The target is a bacterial cupin type-2 domain-containing protein.

Target sequence: MGYFWFLGKGTKKMTNDGAKETKTKGAYKAGDGSYFFDVESLTGLKAGPDYADTFGPVVEGELTQVGIMTIPAGESSDPHTHPNEQWIYQLKGRAKMVIDGQEREVVPGDLVYIPANTVHTAQILPGEDSHFFTCKDLRHGIAGTPVGEARK

Starting minibinder sequence: DERTIRQLARFLSQEAEELREARRNGRGDEISPSELRSFRRMVRIFVRHLARYRRENRDDDDDDDELRRFDRLYFILHENGWGSEEDERWYRR

A model of the two together, with the target as the first chain:
Amino acid sequence: MGYFWFLGKGTKKMTNDGAKETKTKGAYKAGDGSYFFDVESLTGLKAGPDYADTFGPVVEGELTQVGIMTIPAGESSDPHTHPNEQWIYQLKGRAKMVIDGQEREVVPGDLVYIPANTVHTAQILPGEDSHFFTCKDLRHGIAGTPVGEARK
Amino acid sequence: DERTIRQLARFLSQEAEELREARRNGRGDEISPSELRSFRRMVRIFVRHLARYRRENRDDDDDDDELRRFDRLYFILHENGWGSEEDERWYRR
């Protein structure tokens, strides 16, 4: 979104001198010397607060973004969509997921694919928090759009 | 689990400081109701995880540096009006 007229309105330039901004507030930017990340020391962000209890650190590269995310036991990610396609690798905990109407229990070691603009949900089973790795393309930031009423 | 509470504590410490700074500088009304509701939800989740952490680590409370940091965060959050009475009863049990 580097339209010239916006740059002339006294706002800071969208790019200058090699500075790089993230598309998601609170995400980290990889590249330019930053190649190795101690995830346990990173500060997380809330992904999709209008529909989800998902939080964790997010790192953006050039074409993709990744997150080491948590949804606490018993909490959820309500029905939502996003224009990014998404991969999830389940690290810990169990979730009941619905993707395009198909329901499955997702357990550690499972790989999940969510197509772009596809309605999906996750309900974390009680007893154990869900931890998962996720990767999305970087056409947009990490948050999606709830289907139906947003959370109050 | 311990990963969850550490992540919650790190996130909430940063957000709490940003909120306190905004209030001190007269920018408290720039915080949307939606952002504040989201923050309070995370506080409730943190308090429940802290209560669990305390029960599981009852021995050596005085020697647990992480517990001291979590308890300090709890009191900062409560002192600034971001806790709830329901969650306080959980914490004090």
């Amino acid at each position: 979104m580097g339209y010239f007229w916006f740059l002339g309105k006294g706002t800071k330039k969208m790019t200058n001198d090699g500075a790089k901004e993230t598309k998601t507030k609170g995400a980290y930017k990889a590249g330019d010397g930053s190649y190795f990340f101690d995830v346990e020391s990173l500060t997380g962000l809330k992904a999709g607060p209008d529909y989800a209890d998902t939080f964790g650190p997010v790192v953006e590269g050039e074409l993709t973004q990744v997150g080491i995310m948590t949804i606490p036991a018993g909490e959820s990610s309500d029905p939502h969509t996003h224009p990014n396609e998404q991969w999830i690798y389940q690290l810990k905990g169990r979730a009941k997921m619905v993707i395009d109407g198909q329901e499955r229990e997702v357990v550690p070691g499972d790989l999940v694919y969510i197509p772009a603009n596809t309605v999906h949900t996750a309900q974390i089973l009680p007893g154990e928090d869900s931890h998962f790795f996720t990767c999305k393309d970087l056409r947009h930031g990490i948050a999606g759009t709830p289907v139906g009423e947003a959370r109050k | 689990d311990e990963r969850t509470i550490r992540q919650l504590a790190r996130f909430l410490s940063q957000e709490a400081e940003e909120l306190r700074e905004a209030r001190r500088n007269g920018r408290g009304d720039e915080i949307s109701p939606s952002e504040l509701r989201s923050f309070r939800r995370m506080v409730r989740i943190f308090v429940r995880h802290l209560a669990r952490y305390r029960r599981e680590n009852r021995d050596d409370d005085d020697d647990d540096d992480e517990l001291r940091r979590f308890d300090r965060l709890y009191f900062i959050l409560h002192e600034n009006g971001w806790g709830s009475e329901e969650d306080e009863r959980w914490y004090r049990r």

All structures and binding effects described here are computed by a structure prediction model, and none is a laboratory measurement.

## Step 1: Positions 10, 37 and 45

Arg10Phe, Arg37Lys and Ile45Leu enter the binder together, and predicted affinity falls sharply. In the starting design, Arg10 in helix 1 lies against the target's Ser41 and Thr43, while Arg37 and Ile45 in helix 2 touch its Lys152 and Pro72. The variant has no reliable pose. Putting a rigid ring beside small polar residues is the biggest chemical change, but any of the three could be responsible. The starting sequence remains the working design.

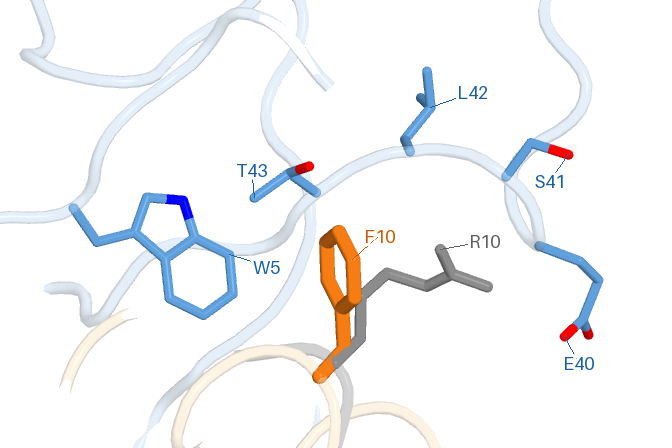
Arg10Phe near target Glu40, Ser41 and Thr43, with the old side chain in gray, the new one in orange and target residues in blue. Here and below, any dashes link polar atoms that lie close in one sampled model; the description keeps to bonds found in a majority of the models.

## Step 2: Positions 41 and 42

With Arg41Tyr and Met42Asp in helix 2, predicted affinity drops steeply. The binder's Arg41 forms salt bridges with target Asp53 and Glu75, and its Met42 rests against target Lys46 and Phe55. The model cannot place the variant with confidence. Removing a positive charge and adding a negative one plausibly suits this acidic patch poorly, and aspartate is a weak partner for an aromatic ring. Neither substitution is kept.

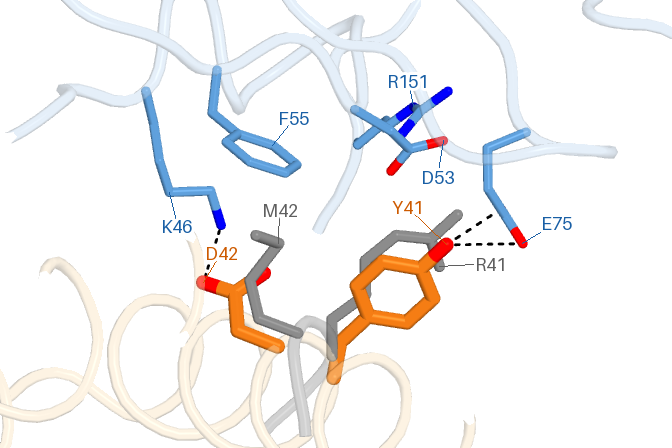
Arg41Tyr and Met42Asp with target Lys46, Asp53, Phe55 and Glu75.

## Step 3: Position 3

Arg3Lys leaves predicted affinity about level. Arg3, early in helix 1, pairs with the target's Glu40 and leans on its His131. Lysine retains the His131 contact but loses the salt bridge, which suggests that this ion pair contributes little. The working design is unchanged.

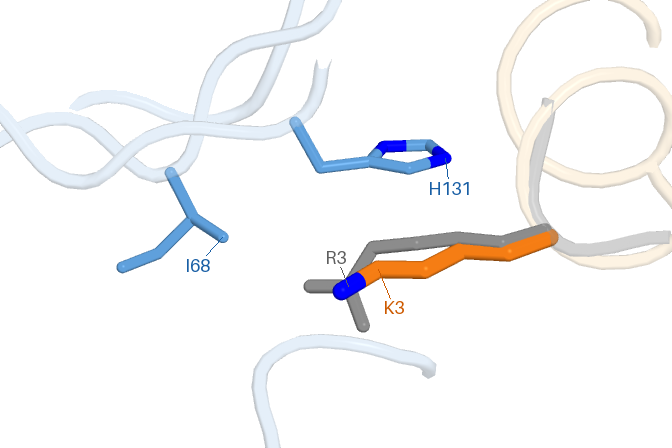
Arg3Lys near target Ile68 and His131, with the old binder laid onto the new pose.

## Step 4: Position 3

Arg3Tyr makes predicted affinity rise. Tyrosine also gives up the salt bridge, but it lies against both Glu40 and His131 of the target, and the binder's Gln7 gains a hydrogen bond to the backbone of target Leu42. Taken with the lysine result, this suggests that a broad, flat surface is worth more here than a positive charge. Tyr3 joins the working design.

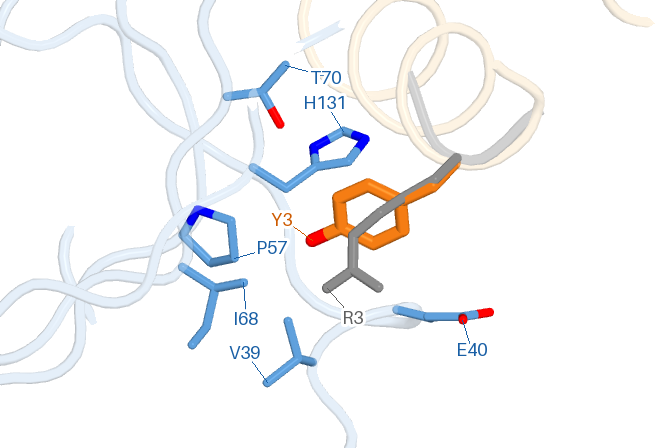
Arg3Tyr among target Val39, Glu40, Ile68 and His131.

## Step 5: Positions 8 and 38

Predicted affinity falls a long way with Leu8Arg and Ser38Val, and no dependable pose emerges. The binder's Leu8 normally touches target Phe55, and its Ser38 hydrogen-bonds to target Lys46. Arginine brings charge to a hydrophobic contact, while valine has no hydroxyl to accept the bond. Either could be costly, and both are discarded.

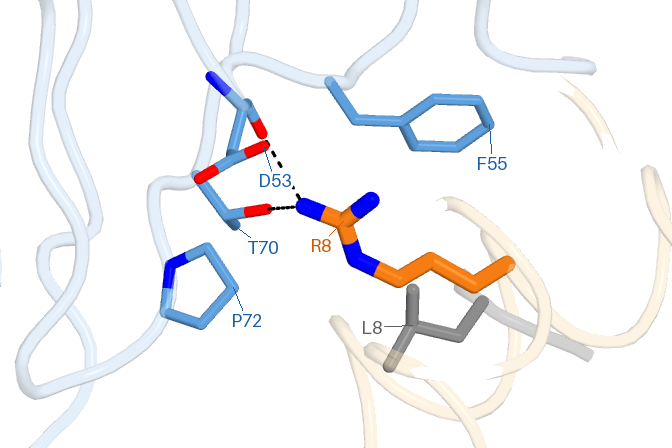
Leu8Arg near target Asp53, Phe55 and Pro72.

## Step 6: Positions 4, 8 and 15

Thr4Ser, Leu8Phe and Glu15Asp, all in helix 1, bring a large fall in predicted affinity. The binder's Thr4 touches target Thr70 and hydrogen-bonds to target Asp129, whereas Glu15 has no consistent partner. Serine removes a methyl group, and phenylalanine may be too bulky beside target Phe55. These are only possibilities, since the variant's placement is uncertain. The working design stands.

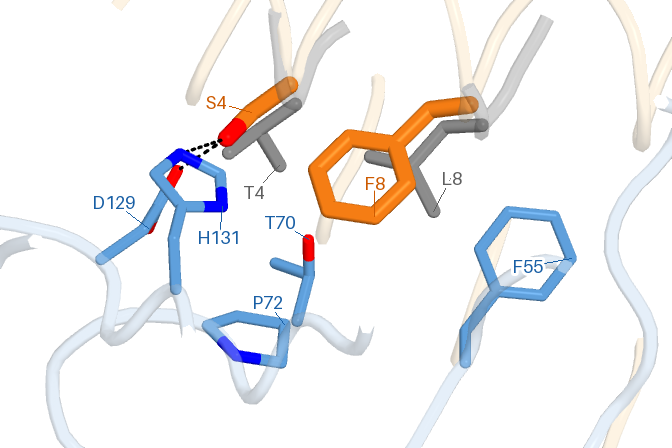
Thr4Ser and Leu8Phe with target Phe55, Thr70 and Asp129.

## Step 7: Positions 10, 19 and 57

Arg10Lys, Leu19Lys and Asn57His produce no real change in predicted affinity. Like arginine, the binder's Lys10 donates a hydrogen bond to the backbone of target Glu40 and touches target Thr43, though it loses contact with neighbouring Ser41. Binder positions 19 and 57 make no steady contact before or after. A long, flexible donor seems sufficient at position 10, but nothing is carried forward.

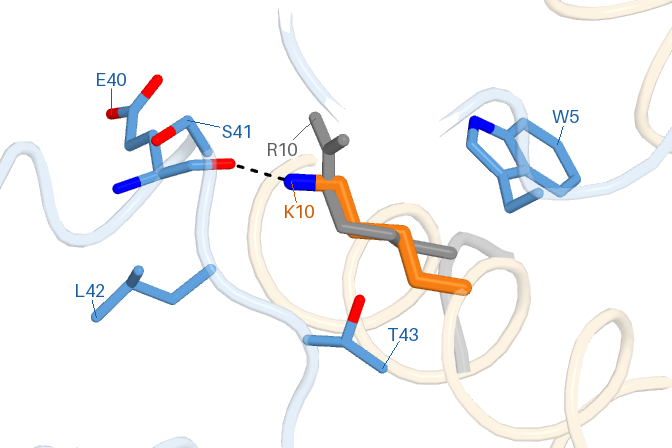
Arg10Lys beside target Glu40, Ser41 and Thr43.

## Step 8: Positions 14 and 39

Under Gln14Trp and Phe39Tyr, predicted affinity falls. The binder's Trp14 touches target Thr43, as glutamine did, and its position 39 makes no lasting contact with either ring. The pose shifts, however, and binder Asp1 no longer nestles against target Asp129. The bulky indole or the added hydroxyl may disturb how the helices sit. Both substitutions are dropped.

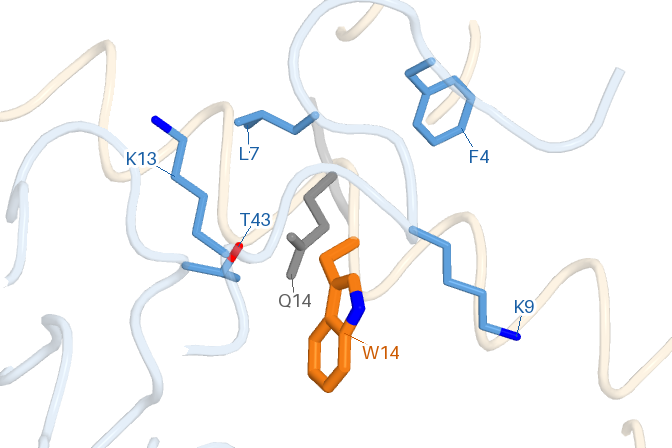
Gln14Trp with target Phe4, Leu7 and Thr43.

## Step 9: Positions 10 and 18

Arg10Tyr with Glu18His sends predicted affinity far down. Arg10's backbone hydrogen bond to target Glu40 and its contacts with target Ser41 and Thr43 give way to a tyrosine that only grazes Glu40. The binder's Gln7 also loses its bond to target Leu42, while position 18 remains without a partner. This echoes step 1 and suggests that rings fit position 10 poorly, although neither ring is tested alone. The pair is not adopted.

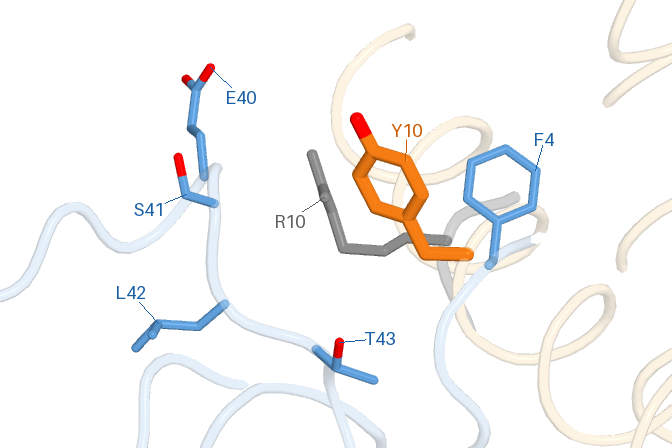
Arg10Tyr near target Glu40, Ser41, Leu42 and Thr43.

## Step 10: Positions 7, 18 and 41

Predicted affinity declines with Gln7His, Glu18Ala and Arg41Ala. The binder's His7 touches target Glu40 instead of bonding to the Leu42 backbone and lying against Phe55. Its Ala41 cannot reproduce the salt bridges to target Asp53 and Glu75. Binder Arg6 gains a salt bridge to Glu40, and Gln14, Glu15 and Ala18 meet the target's N-terminal segment, but these gains apparently do not cover the losses. The working design stays as it is.

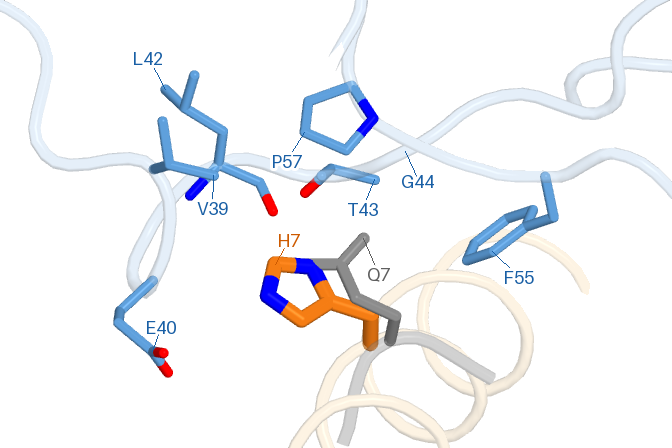
Gln7His among target Glu40, Leu42, Phe55 and Pro57.

## Step 11: Position 10

Arg10Lys on its own holds predicted affinity roughly steady. Lysine hydrogen-bonds to the backbone of target Glu40 and Leu42 but gives up arginine's contacts with Ser41 and Thr43. The trade appears even, supporting the idea that either basic side chain can serve this stretch of backbone. Arg10 stays.

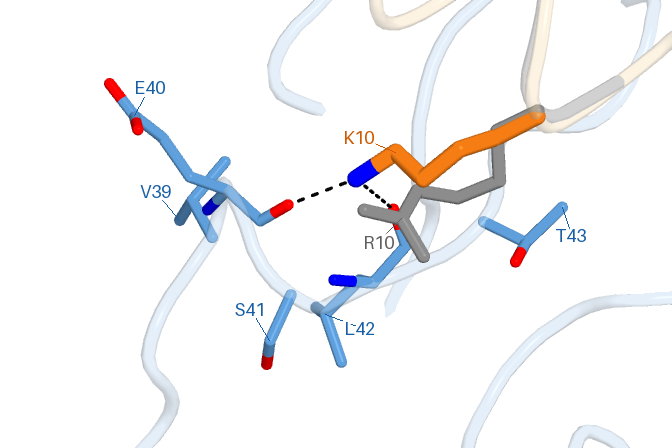
Arg10Lys alongside the target segment from Val39 to Thr43.

## Step 12: Position 27

After Arg27Ala, predicted affinity is essentially the same. This binder loop position has no persistent target contact with either side chain, so its charge and length seem to matter little. The substitution is not retained.

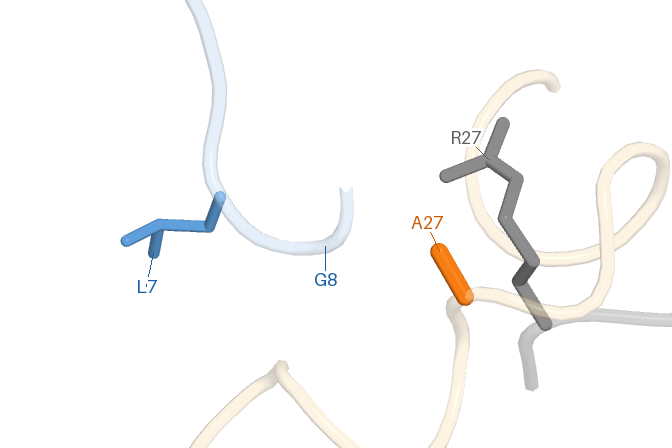
Arg27Ala with target Leu7 and Gly8.

## Step 13: Positions 15 and 37

Glu15Met and Arg37Tyr lower predicted affinity substantially. The binder's Tyr37 touches target Lys152 as arginine did. Its Met15 now meets target Phe4, as do Glu18 and Leu19, and the pose shifts. Binder Asp1 loses its close fit against target Asp129, and Gln7 loses its bond to target Leu42. Hydrophobic contact with the target's N-terminal segment may come at the expense of the main site. Neither change is kept.

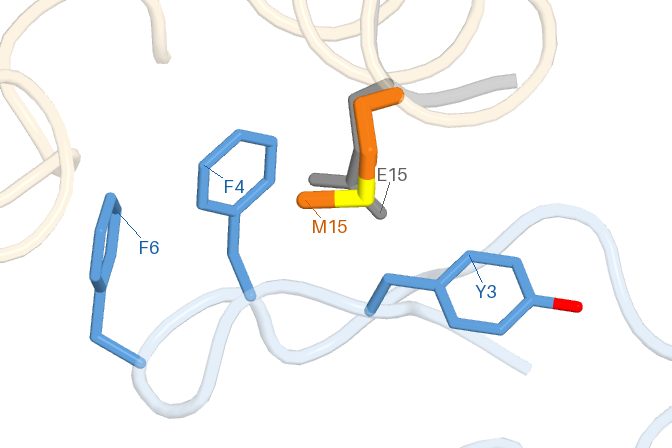
Glu15Met near target Tyr3, Phe4 and Phe6.

## Step 14: Positions 42 and 65

Predicted affinity rises with Met42Phe and Asp65Glu. The binder's Phe42 keeps methionine's contacts with target Lys46 and Phe55 and also reaches Asp53. In helix 1, Phe11 exchanges target Leu45 for Phe55, Gln7 bonds to the backbone of target Gly44, and Glu15 forms a salt bridge with Lys46. A ring that fills the space by Phe55 and the lysine's hydrocarbon chain is the likelier cause, since position 65 in helix 3 has no steady contact, but it is not isolated. Both substitutions enter the working design.

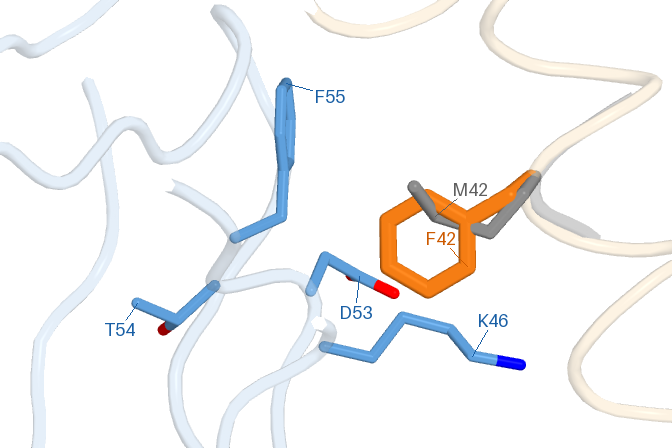
Met42Phe with target Lys46, Asp53, Thr54 and Phe55.

## Step 15: Positions 11, 66 and 90

With Phe11Leu, Glu66Asp and Trp90Glu, predicted affinity goes up. The binder's Leu11 touches target Lys46 and Phe55, just as phenylalanine did. Around it, Gln7 moves from target Phe55 to Pro57, Glu15 settles against Lys46, and Arg48 gains a salt bridge to target Glu75. A smaller side chain may let the helices seat better now that Phe42 shares this patch. Positions 66 and 90, in helices 3 and 4, lack regular target contacts but could act indirectly. All three are carried forward.

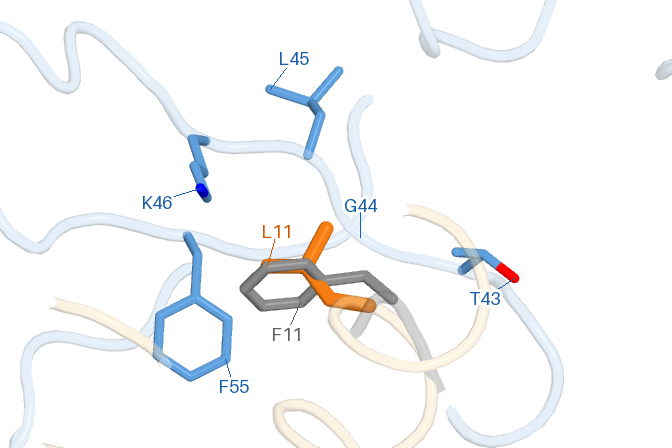
Phe11Leu among target Gly44, Leu45, Lys46 and Phe55.

## Step 16: Positions 11 and 14

Leu11Phe and Gln14Met cause predicted affinity to fall. The binder's Met14 makes fuller contact with target Thr43, which glutamine only brushed, and Phe11 keeps leucine's partners. Yet binder Gln7 returns from Pro57 to Phe55, and Glu15 and Arg41 lose close packing with target Lys46 and Asp53, respectively. This partial reversal of step 15 fits a preference for leucine, though methionine may share the blame. The working design keeps Leu11 and Gln14.

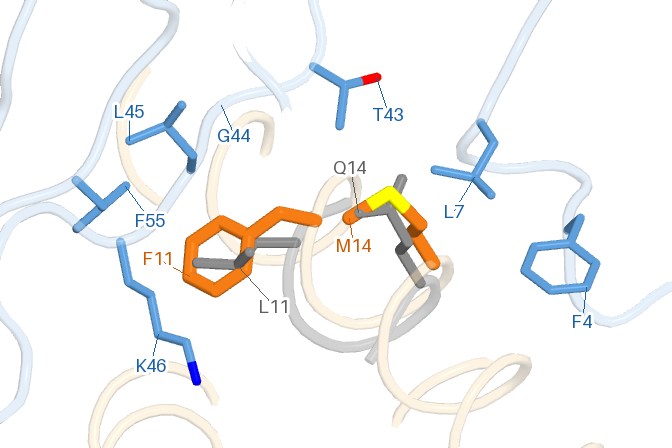
Leu11Phe and Gln14Met with target Thr43, Lys46 and Phe55.

## Step 17: Positions 19 and 36

Leu19Lys and Leu36Met lead to a steep fall in predicted affinity. Neither binder position contacts the target consistently, before or after, so direct contacts do not explain it. The pose shifts, loosening the binder's Asp1 from target Asp129 and His131 and its Gln7 from target Pro57. The leucines may help position the helices, although Leu19Lys was tolerated in step 7 in a different background. Both leucines stay.

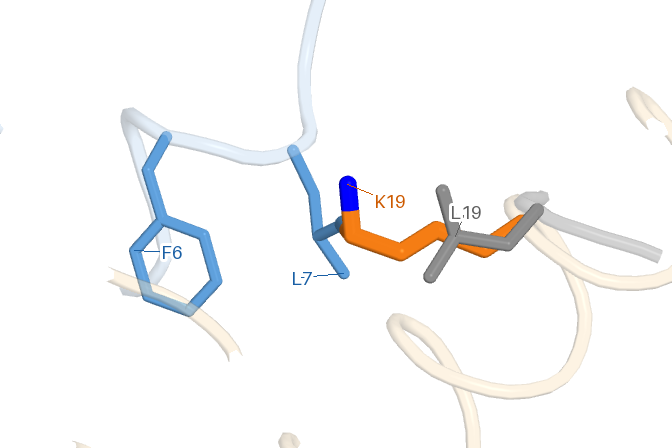
Leu19Lys near target Phe6 and Leu7, with the old binder laid onto the new pose.

## Step 18: Positions 1 and 15

Asp1Glu and Glu15Gln reduce predicted affinity by a wide margin. The binder's Glu1 preserves the salt bridge to target Lys92 and the hydrogen bond to His131, but the backbone hydrogen bond with target Asp129 is gone. Neutral Gln15 loses the salt bridge to target Lys46 and scarcely reaches it, and binder Ile45 loses contact with target Glu75. Both substitutions look conservative, yet each removes a specific interaction, and either may matter. They are left out.

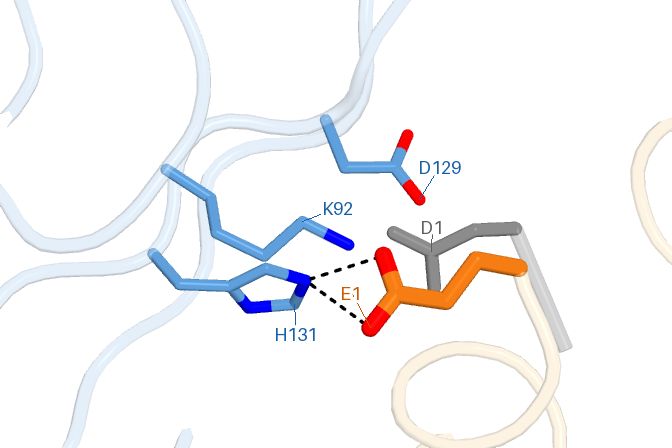
Asp1Glu with target Lys92, Asp129 and His131.

## The final design

The best design is the one from step 15, carrying Arg3Tyr, Phe11Leu, Met42Phe, Asp65Glu, Glu66Asp and Trp90Glu. Its predicted affinity is far above that of the start, and its interface is modelled with confidence.

Final sequence: DEYTIRQLARLLSQEAEELREARRNGRGDEISPSELRSFRRFVRIFVRHLARYRRENRDDDDDDEDLRRFDRLYFILHENGWGSEEDEREYRR

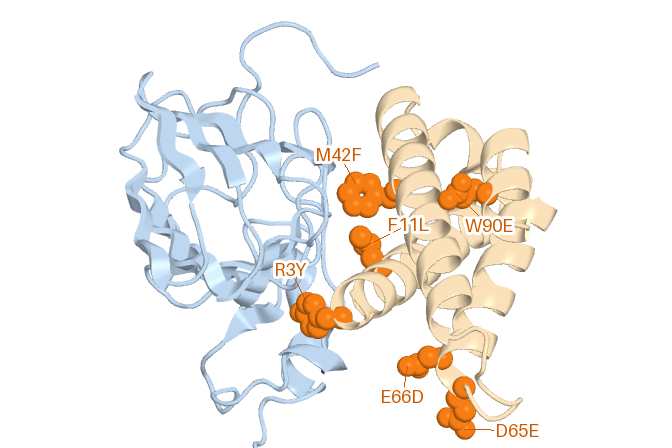
The final complex, with the target in pale blue, the binder in pale orange and side chains that differ from the start as orange spheres.

## What this target wants from a binder

The predictions favor a hydrophobic core formed by binder helices 1 and 2, with Leu8, Leu11 and Phe42 around target Phe55 and Ile45 against target Pro72. Size appears to matter, with the favored design placing a ring at position 42 and leucines at 8 and 11. At position 3, tyrosine against target Glu40 and His131 outperforms a basic residue, the only gain traced to a single substitution.

Around that core, the predictions favor matched polar partners. The binder's Asp1 pairs with target Lys92, its Thr4 and His49 bond to Asp129, and its Glu15 and Ser38 engage Lys46. Binder Arg41 and Arg48 serve the acidic patch of Asp53 and Glu75, and Arg6 pairs with Glu40. The target backbone from Glu40 to Leu42 suits flexible hydrogen-bond donors, namely glutamine at position 7 and arginine or lysine at 10.

The changes to avoid come from combined substitutions, so each is tentative. The predictions disfavor rings at position 10, charge at 8 or 42, removal of Arg41 or Glu15, and hydrophobic additions at 14 or 15. Extra contacts with the target's N-terminal segment accompany lower predicted affinity, and even residues without a target partner, such as the binder's Leu36, may be needed to hold the pose.